# Antibody substitutions at a helical site on Upf2

An arginine, set beside a proline and offering both a charged tip and a long stem to pack against, marks this largely helical surface of Upf2, nonsense-mediated mRNA decay protein 2 from Schizosaccharomyces pombe. The binder is an antibody Fv.

Target sequence: LKKNTAFMKRCKSSLTSENYDSFIKEIKTLSLKKFIPEITAAIVEGMMKCKATKDILSSVKIVWALNLRFSTAFTGPMLANLYCALYPNPGYSLCHESYFELKQNENEVSEKDRSSHLLKVRPLLRFLIEFWLNGVVGTPEDFVSYLPSTDSNDKKFRKPWFEEQNLKKPLVVLLFNDLMDTRFGFLLLPVLTSLVRTFSCELFTTEDFEDKETLELVNRLNPVVWRTYLRKSLNSYVDKLE

Starting Fv: VH: EVQLVQSGAEVKKPGASVKVSCKASGYTFTEYYIHWVRQAPGQGLEWIGWIYPNSGDTDYNEKFKGRATLTADTSTSTAYLELSSLRSEDTAVYYCARSLYFEEYYFDYWGQGTLVTVSS VL: DIVMTQSPDSLAVSLGERATINCKSSESVLYSSNRKNYLAWYQQKPGQPPKLLIYWASTRESGVPDRFSGSGSGTDFTLTISSLQAEDVAVYYCQQYYDYPTFGQGTKVEIK

Folding the sequences together gives this model.
Amino acid sequence: LKKNTAFMKRCKSSLTSENYDSFIKEIKTLSLKKFIPEITAAIVEGMMKCKATKDILSSVKIVWALNLRFSTAFTGPMLANLYCALYPNPGYSLCHESYFELKQNENEVSEKDRSSHLLKVRPLLRFLIEFWLNGVVGTPEDFVSYLPSTDSNDKKFRKPWFEEQNLKKPLVVLLFNDLMDTRFGFLLLPVLTSLVRTFSCELFTTEDFEDKETLELVNRLNPVVWRTYLRKSLNSYVDKLE
Amino acid sequence: EVQLVQSGAEVKKPGASVKVSCKASGYTFTEYYIHWVRQAPGQGLEWIGWIYPNSGDTDYNEKFKGRATLTADTSTSTAYLELSSLRSEDTAVYYCARSLYFEEYYFDYWGQGTLVTVSS
Amino acid sequence: DIVMTQSPDSLAVSLGERATINCKSSESVLYSSNRKNYLAWYQQKPGQPPKLLIYWASTRESGVPDRFSGSGSGTDFTLTISSLQAEDVAVYYCQQYYDYPTFGQGTKVEIK
């Protein structure tokens, strides 16, 4: 019990590449099954604090190790928590000026709330793309049934994102469409630019790769029809920047 | 023409603080990350941290956390490094440098450097 | 931290001859997801700030002469000056940006 509590605290605050071997050992040896809800929440909180690429990549491997041990009992709730962290107000896009719920009836969202959002969105989107590349997530079907009941009110459920035709689309396509929403300006341009430059081949290229192993992976995860669609969307976004 | 012009040399005693400025011109200040890098005499380069002037977001080398503070004034296109609790080991030339994209931390333009000397 | 180690520390080369500088990282700086090496090279002349030469291990910065080239992948990288000129006398640094930036200790290049 002491070791399980320490494990969850480290998930929350110490997802680093230096701790990777320790995490893997603990995942294999600790009795964690009854703590899956706490682990999923702690991991998502820890992911929001990751800044360095090596910490992000080691955290993806830690999540994969948990998936190998617990399968959908961990991965489903983890992805649902990650989604809820990314979309605290499910009726709004990432770029919507009312992105945060206006429960306190504010005339406008404060600049601190918007700045805080940028800081949280970047690591979460990066993790989702890395999870996609590593097979942890493909489509919204992988987590939609694990969304909290408080978010599943029939009138307030996240219908635009979870209409039947969207449940089978690659999640990264849906996320990038949302990220490239220009109706409320270019709030997330720094995040979009970073992700495009890092993952352009996997998301946007229509040309063949020299490496056939990479080409087969990319075509399985994001077929050329969706990469073509995303490239067209990106070109439209860039045109609006001028 | 892109320029990063830094404040003049400083001489400080141990325990004091120093604030170095870096005034940018020739480009849109808020679109680039500003990094600070130092070089002790006869030694290599050491990265201190970055600031993104658009948002005020910062990140620091763990070695400097708690002692270094990065700020930016978008109205004057000027970035600042403040380093506190100075020690003789902090004697170095301090450079500002810019990068364009997040996590692409290679620096296409550098300031001329500011010598900070810490001696008793 | 990713430690960058250059060799040699000092190099003397005749005008017009090839200079080769090696850089080794303690961890791979190749990001498998985008297949890029997060590695840059800088030139620093006395009394001047560093000047960017190469990024992504092999991409030459605008305005850098063709005689400068970068190669390598993963942990082992090379800067090559194909025909050394008098103005190339400087200290050269490699730098990784896979994680928080770290620099090699530098390689001083001199005319023999």

All structures here, and all verdicts on binding, come from computation rather than measurement. Numbering is sequential along each chain. Binder residues carry VH or VL, and unlabelled residues belong to the target. Each variant is built on the incumbent, the best design so far, and compared with it.

## VH Y52W

VH Y52W, which enlarges an aromatic side chain in CDR-H2, is predicted to fare as poorly as the starting design. Neither can be placed reliably on the target, so there are no contacts to interpret, and the start remains the incumbent.

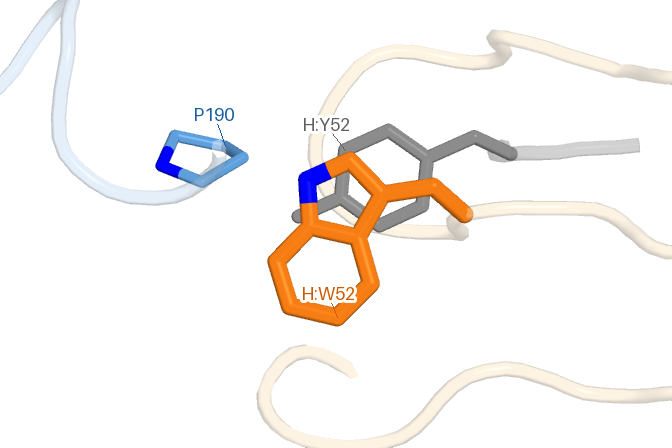
VH Y52W is shown with Pro190, the old side chain in gray, the new in orange and the target in blue. Each close-up shows one of several predicted models, with close polar atoms joined by dashes; some don't hold up in repeat predictions, and the text doesn't count them.

## VH N54Y, Y101H and E103T

With VH N54Y, Y101H and E103T, the Fv is predicted to bind far better and becomes the incumbent. A defined pose now emerges. In CDR-H2, VH Tyr54 hydrogen-bonds to Ser115 and lies against Ser116 and Leu119. In CDR-H3, VH His101 hydrogen-bonds to Arg197, while VH Thr103 nestles against Ala52 and hydrogen-bonds to Thr53 and Arg126. A short hydroxyl side chain plausibly fits there better than glutamate, but the three substitutions share the credit.

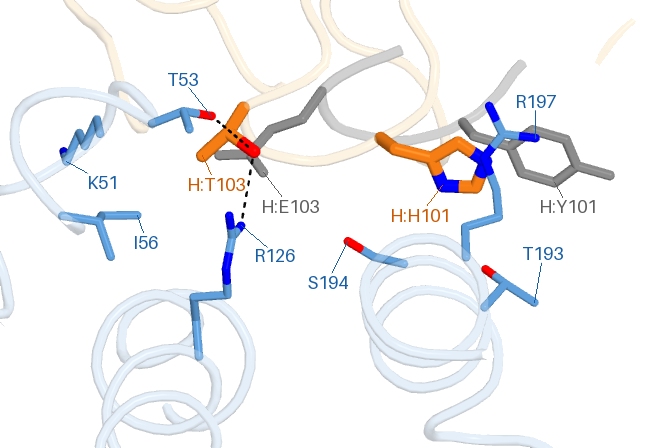
VH E103T and Y101H appear with Thr53, Arg126, Ser194 and Arg197.

## VL Y31D

VL Y31D is predicted to be harmful and is dropped. This CDR-L1 tyrosine rests on Thr53 and Leu57 and hydrogen-bonds to Arg126 and Glu130. Aspartate keeps Leu57 and finds a salt bridge with Lys61, but the pose moves and VH Asp57 loses its bridge to Lys51. Aspartate is probably too short to replace the ring, and it cannot donate a hydrogen bond to Glu130.

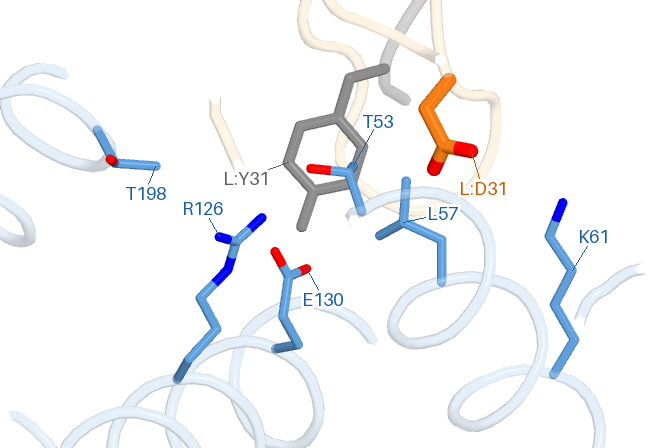
VL Y31D is drawn with Thr53, Leu57, Lys61, Arg126 and Glu130.

## VL N34R

VL N34R probably comes out behind in the prediction, so the incumbent stands. The CDR-L1 asparagine only grazes Thr198 and Glu202, whereas arginine hydrogen-bonds to the Thr198 backbone and pairs with Glu202. However, the Fv repositions, and VH Tyr54 loses its packing against Ser115 and Leu119. Such distant losses may outweigh the new salt bridge.

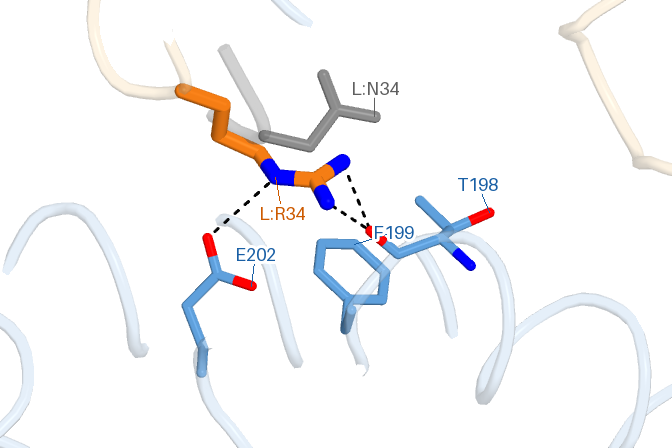
VL N34R is shown beside Thr198, Phe199 and Glu202.

## VH L100Y

VH L100Y is predicted to be helpful and is carried forward. Leucine at this CDR-H3 position makes no lasting contact, while tyrosine reaches Pro190. Elsewhere, VH Tyr52 settles against Arg122 and VH His101 gains a hydrogen bond to Ser194. Aromatic rings pack well on proline, and the added reach may help seat the loop.

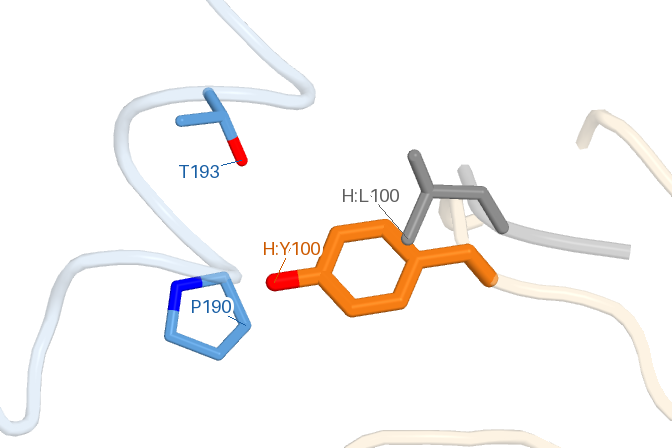
VH L100Y appears with Pro190 and Thr193.

## VH Y33E, S55K and Y105Q with VL Y38T

Combining VH Y33E, S55K and Y105Q with VL Y38T leaves predicted binding about the same, and none is kept. VH Tyr33 and VH Tyr105 hydrogen-bond to Arg122 and the Lys51 backbone, respectively, and their replacements do not. In a shifted pose, VH Lys55 reaches Leu119, which serine does not, and VH Glu31 engages Leu118 and Arg122. Gains and losses seem to cancel.

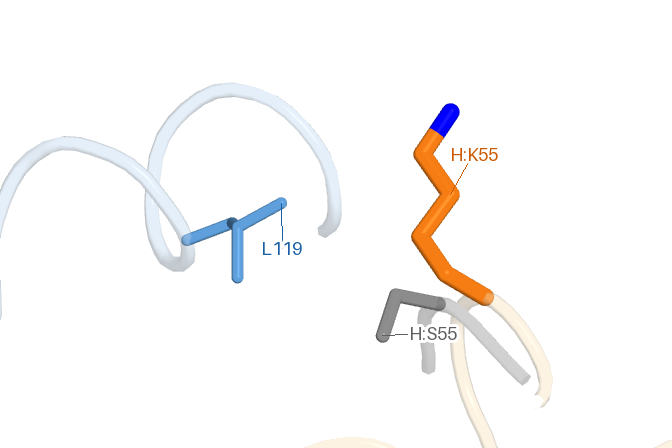
VH S55K is shown with Leu119, the old binder laid onto the new pose.

## VH W50Y, Y52W and S99G

VH W50Y, Y52W and S99G together are predicted to be harmless but no improvement, leaving the incumbent in place. The smaller VH Tyr50 nearly lets go of Lys51. VH Trp52 keeps Arg122 and exchanges Leu119 for Leu118 and Pro190, while VH position 99 has no persistent contact either way. This looks like an even trade of packing.

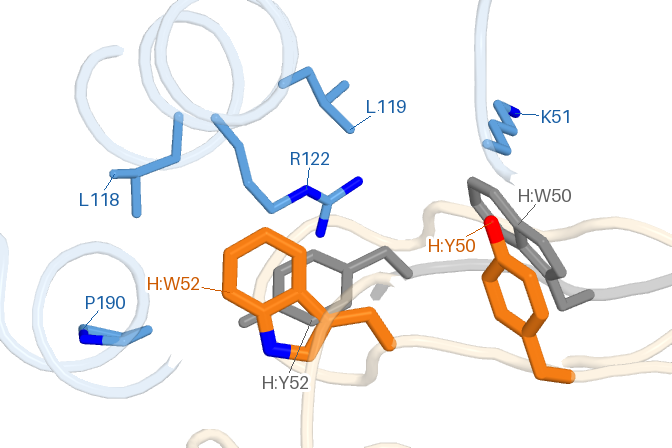
VH Y52W and W50Y are drawn with Lys51, Leu118, Leu119, Arg122 and Pro190.

## VH T58W and Y105D with VL Y31T, N34Y and Y38H

The variant carrying VH T58W and Y105D with VL Y31T, N34Y and Y38H is predicted to bind far worse and is discarded. No reliable pose remains. Three of the replaced residues only brush the target, but VL Tyr31 hydrogen-bonds to Arg126 and Glu130, and VH Tyr105 to the Lys51 backbone. Losing VL Tyr31 is a reasonable suspect, given VL Y31D, though no single substitution can be blamed.

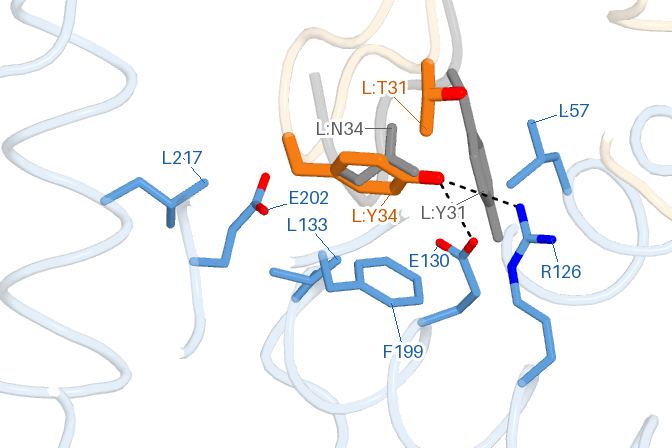
VL Y31T and N34Y appear with Leu57, Arg126, Glu130 and Phe199, the old binder superposed on the new pose.

## VH E31D, W50Y, Y52W, S55T and H101I

The set VH E31D, W50Y, Y52W, S55T and H101I comes out slightly ahead in the prediction, and all five enter the incumbent. VH His101 lies along Thr193, Ser194 and Arg197; isoleucine instead packs against Arg122, Pro190 and Val191, holding Ser194 through its own backbone. VH Trp52 adds Leu118 to Leu119 and Arg122, and VH Thr55 newly meets Ser115 and Leu119. VH Asp31 stays on Pro190, and VH Tyr50 again loosens from Lys51.

Fuller coverage of nonpolar surface may explain the small gain, as may a new salt bridge from VH Asp57 to Arg122. The contributions cannot be separated.

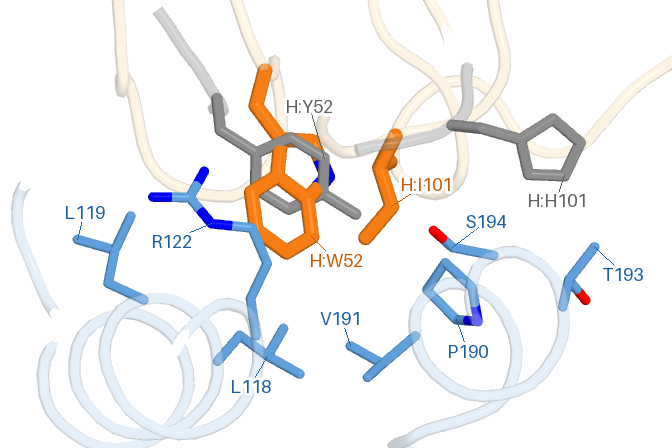
VH H101I and Y52W are shown with Leu118, Leu119, Arg122, Pro190 and Val191.

## VH F102I

VH F102I is predicted to bind worse, so phenylalanine stays. Its ring, in the middle of CDR-H3, lies among Ile56, Arg122, Pro123 and Arg126. Isoleucine keeps both arginines but leaves Ile56 and Pro123 for Val191, Ser194 and Leu195. The site seems to prefer a broad, flat ring to a branched hydrophobe.

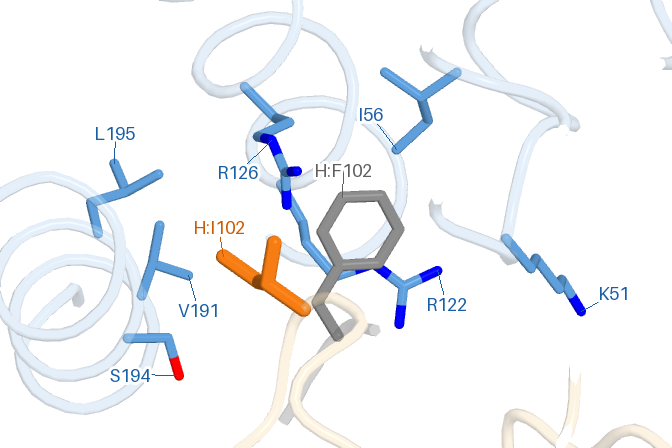
VH F102I is drawn among Ile56, Arg122, Arg126, Val191 and Leu195.

## VH Y100L and I101H with VL R35N

Together, VH Y100L and I101H with VL R35N fall far behind in the prediction and are rejected. VH Leu100 still touches Thr193 and Arg197, as the incumbent's tyrosine does. VH His101 keeps Pro190 but gives up Arg122 and Val191, and VL Asn35 loses the arginine's contact with Thr214. These modest changes do not fully explain so large a drop.

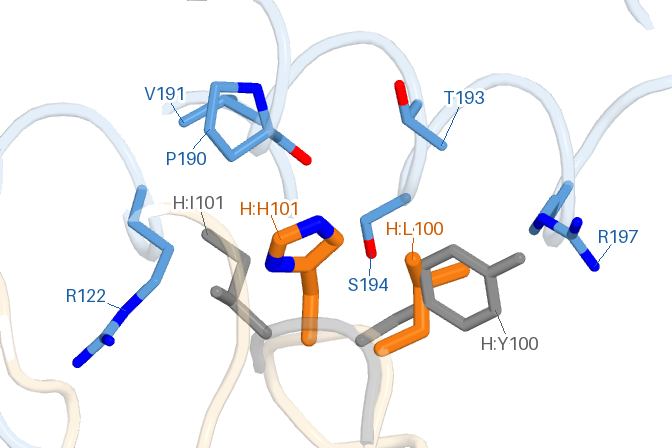
VH I101H and Y100L appear with Arg122, Pro190, Val191, Thr193 and Arg197.

## VH S99G and I101L with VL R35H

VH S99G and I101L with VL R35H come out level in the prediction, and the incumbent holds. VH Leu101 loses Arg122 but preserves Pro190, Val191 and the backbone hydrogen bond to Ser194. VL His35 keeps Thr214 and adds a hydrogen bond to it, while VH position 99 remains disengaged. The replacements apparently do much the same work as the residues they replace.

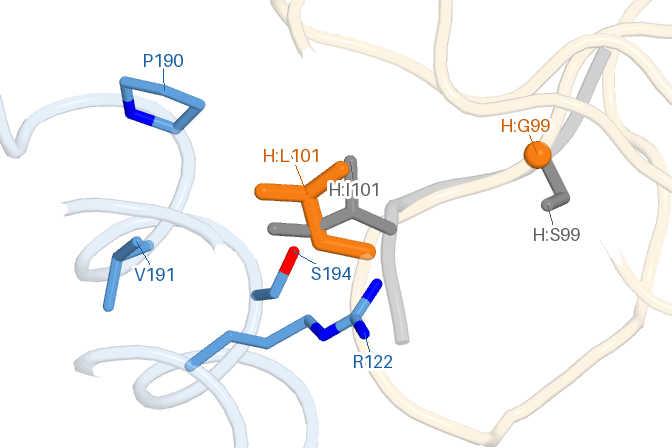
VH I101L and S99G are shown with Arg122, Pro190, Val191 and Ser194.

## VH Y100L and I101H

On their own, VH Y100L and I101H are predicted to be harmful as a pair and are not adopted. Here VH Leu100 loses Thr193 and Arg197, while VH His101 turns from Pro190 and Val191 toward Arg197. Lost packing is a likely cause, consistent with the earlier benefit of VH L100Y. The setback is smaller than with VL R35N included, suggesting that asparagine there carries its own cost.

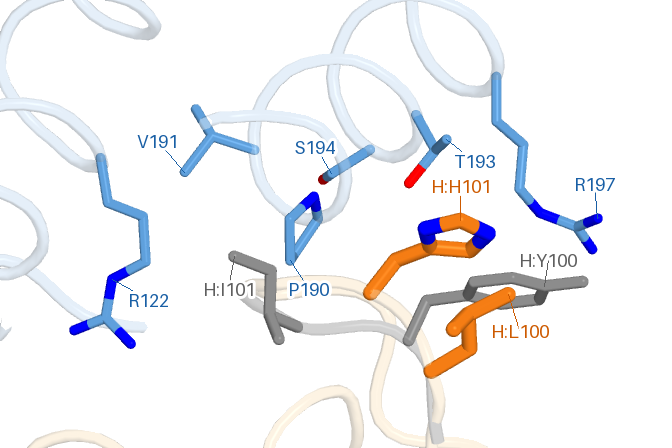
VH I101H and Y100L are drawn with Pro190, Val191, Thr193, Ser194 and Arg197.

## VL S33Y

With VL S33Y the Fv is predicted to bind worse, and serine is retained. The CDR-L1 serine hydrogen-bonds to Glu130; tyrosine instead spreads over Leu57, Val60, Leu133 and Asn134. Meanwhile VL Tyr31 loses its hydrogen bond to Arg126, and VL Asn34 its bond to the Thr198 backbone. The extra bulk probably disturbs the loop's polar network.

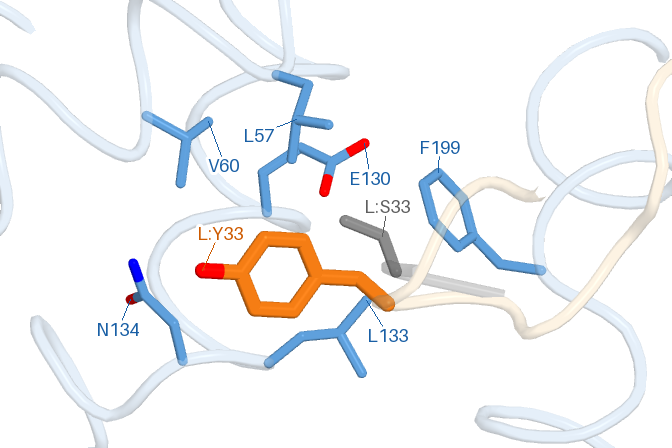
VL S33Y appears with Leu57, Val60, Glu130, Leu133 and Asn134.

## What the target asks of a binder

The best design carries VH E31D, W50Y, Y52W, N54Y, S55T, L100Y, Y101I and E103T, with VL unchanged. It has a confidently modelled interface and is predicted to bind far better than the start.

Final Fv: VH: EVQLVQSGAEVKKPGASVKVSCKASGYTFTDYYIHWVRQAPGQGLEWIGYIWPYTGDTDYNEKFKGRATLTADTSTSTAYLELSSLRSEDTAVYYCARSYIFTEYYFDYWGQGTLVTVSS VL: DIVMTQSPDSLAVSLGERATINCKSSESVLYSSNRKNYLAWYQQKPGQPPKLLIYWASTRESGVPDRFSGSGSGTDFTLTISSLQAEDVAVYYCQQYYDYPTFGQGTKVEIK

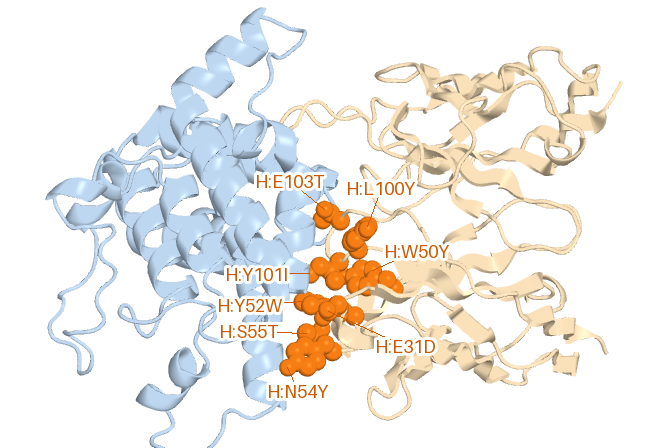
The final complex shows the target in pale blue and the binder in pale orange, with side chains that differ from the start as orange spheres.

In CDR-H3, the predictions favor aromatic rings at VH 100, against Thr193 and Arg197, and at VH 102, among Ile56, Arg122, Pro123 and Arg126. Single substitutions support both. Evidence from combinations points to an aliphatic side chain at VH 101 for Pro190 and Val191, a small hydroxyl at VH 103 for Thr53 and Arg126, and aromatics at VH 52 and 54 over the helix bearing Leu118 and Leu119.

In CDR-L1, they favor VL Tyr31 hydrogen-bonded to Arg126 and Glu130, a compact VL Ser33, and probably a side chain at VL 35 that reaches Thr214. Avoid trading the rings at VH 100, VH 102 or VL 31 for smaller side chains, and be wary of new salt bridges or added bulk in CDR-L1 that come at the expense of existing contacts.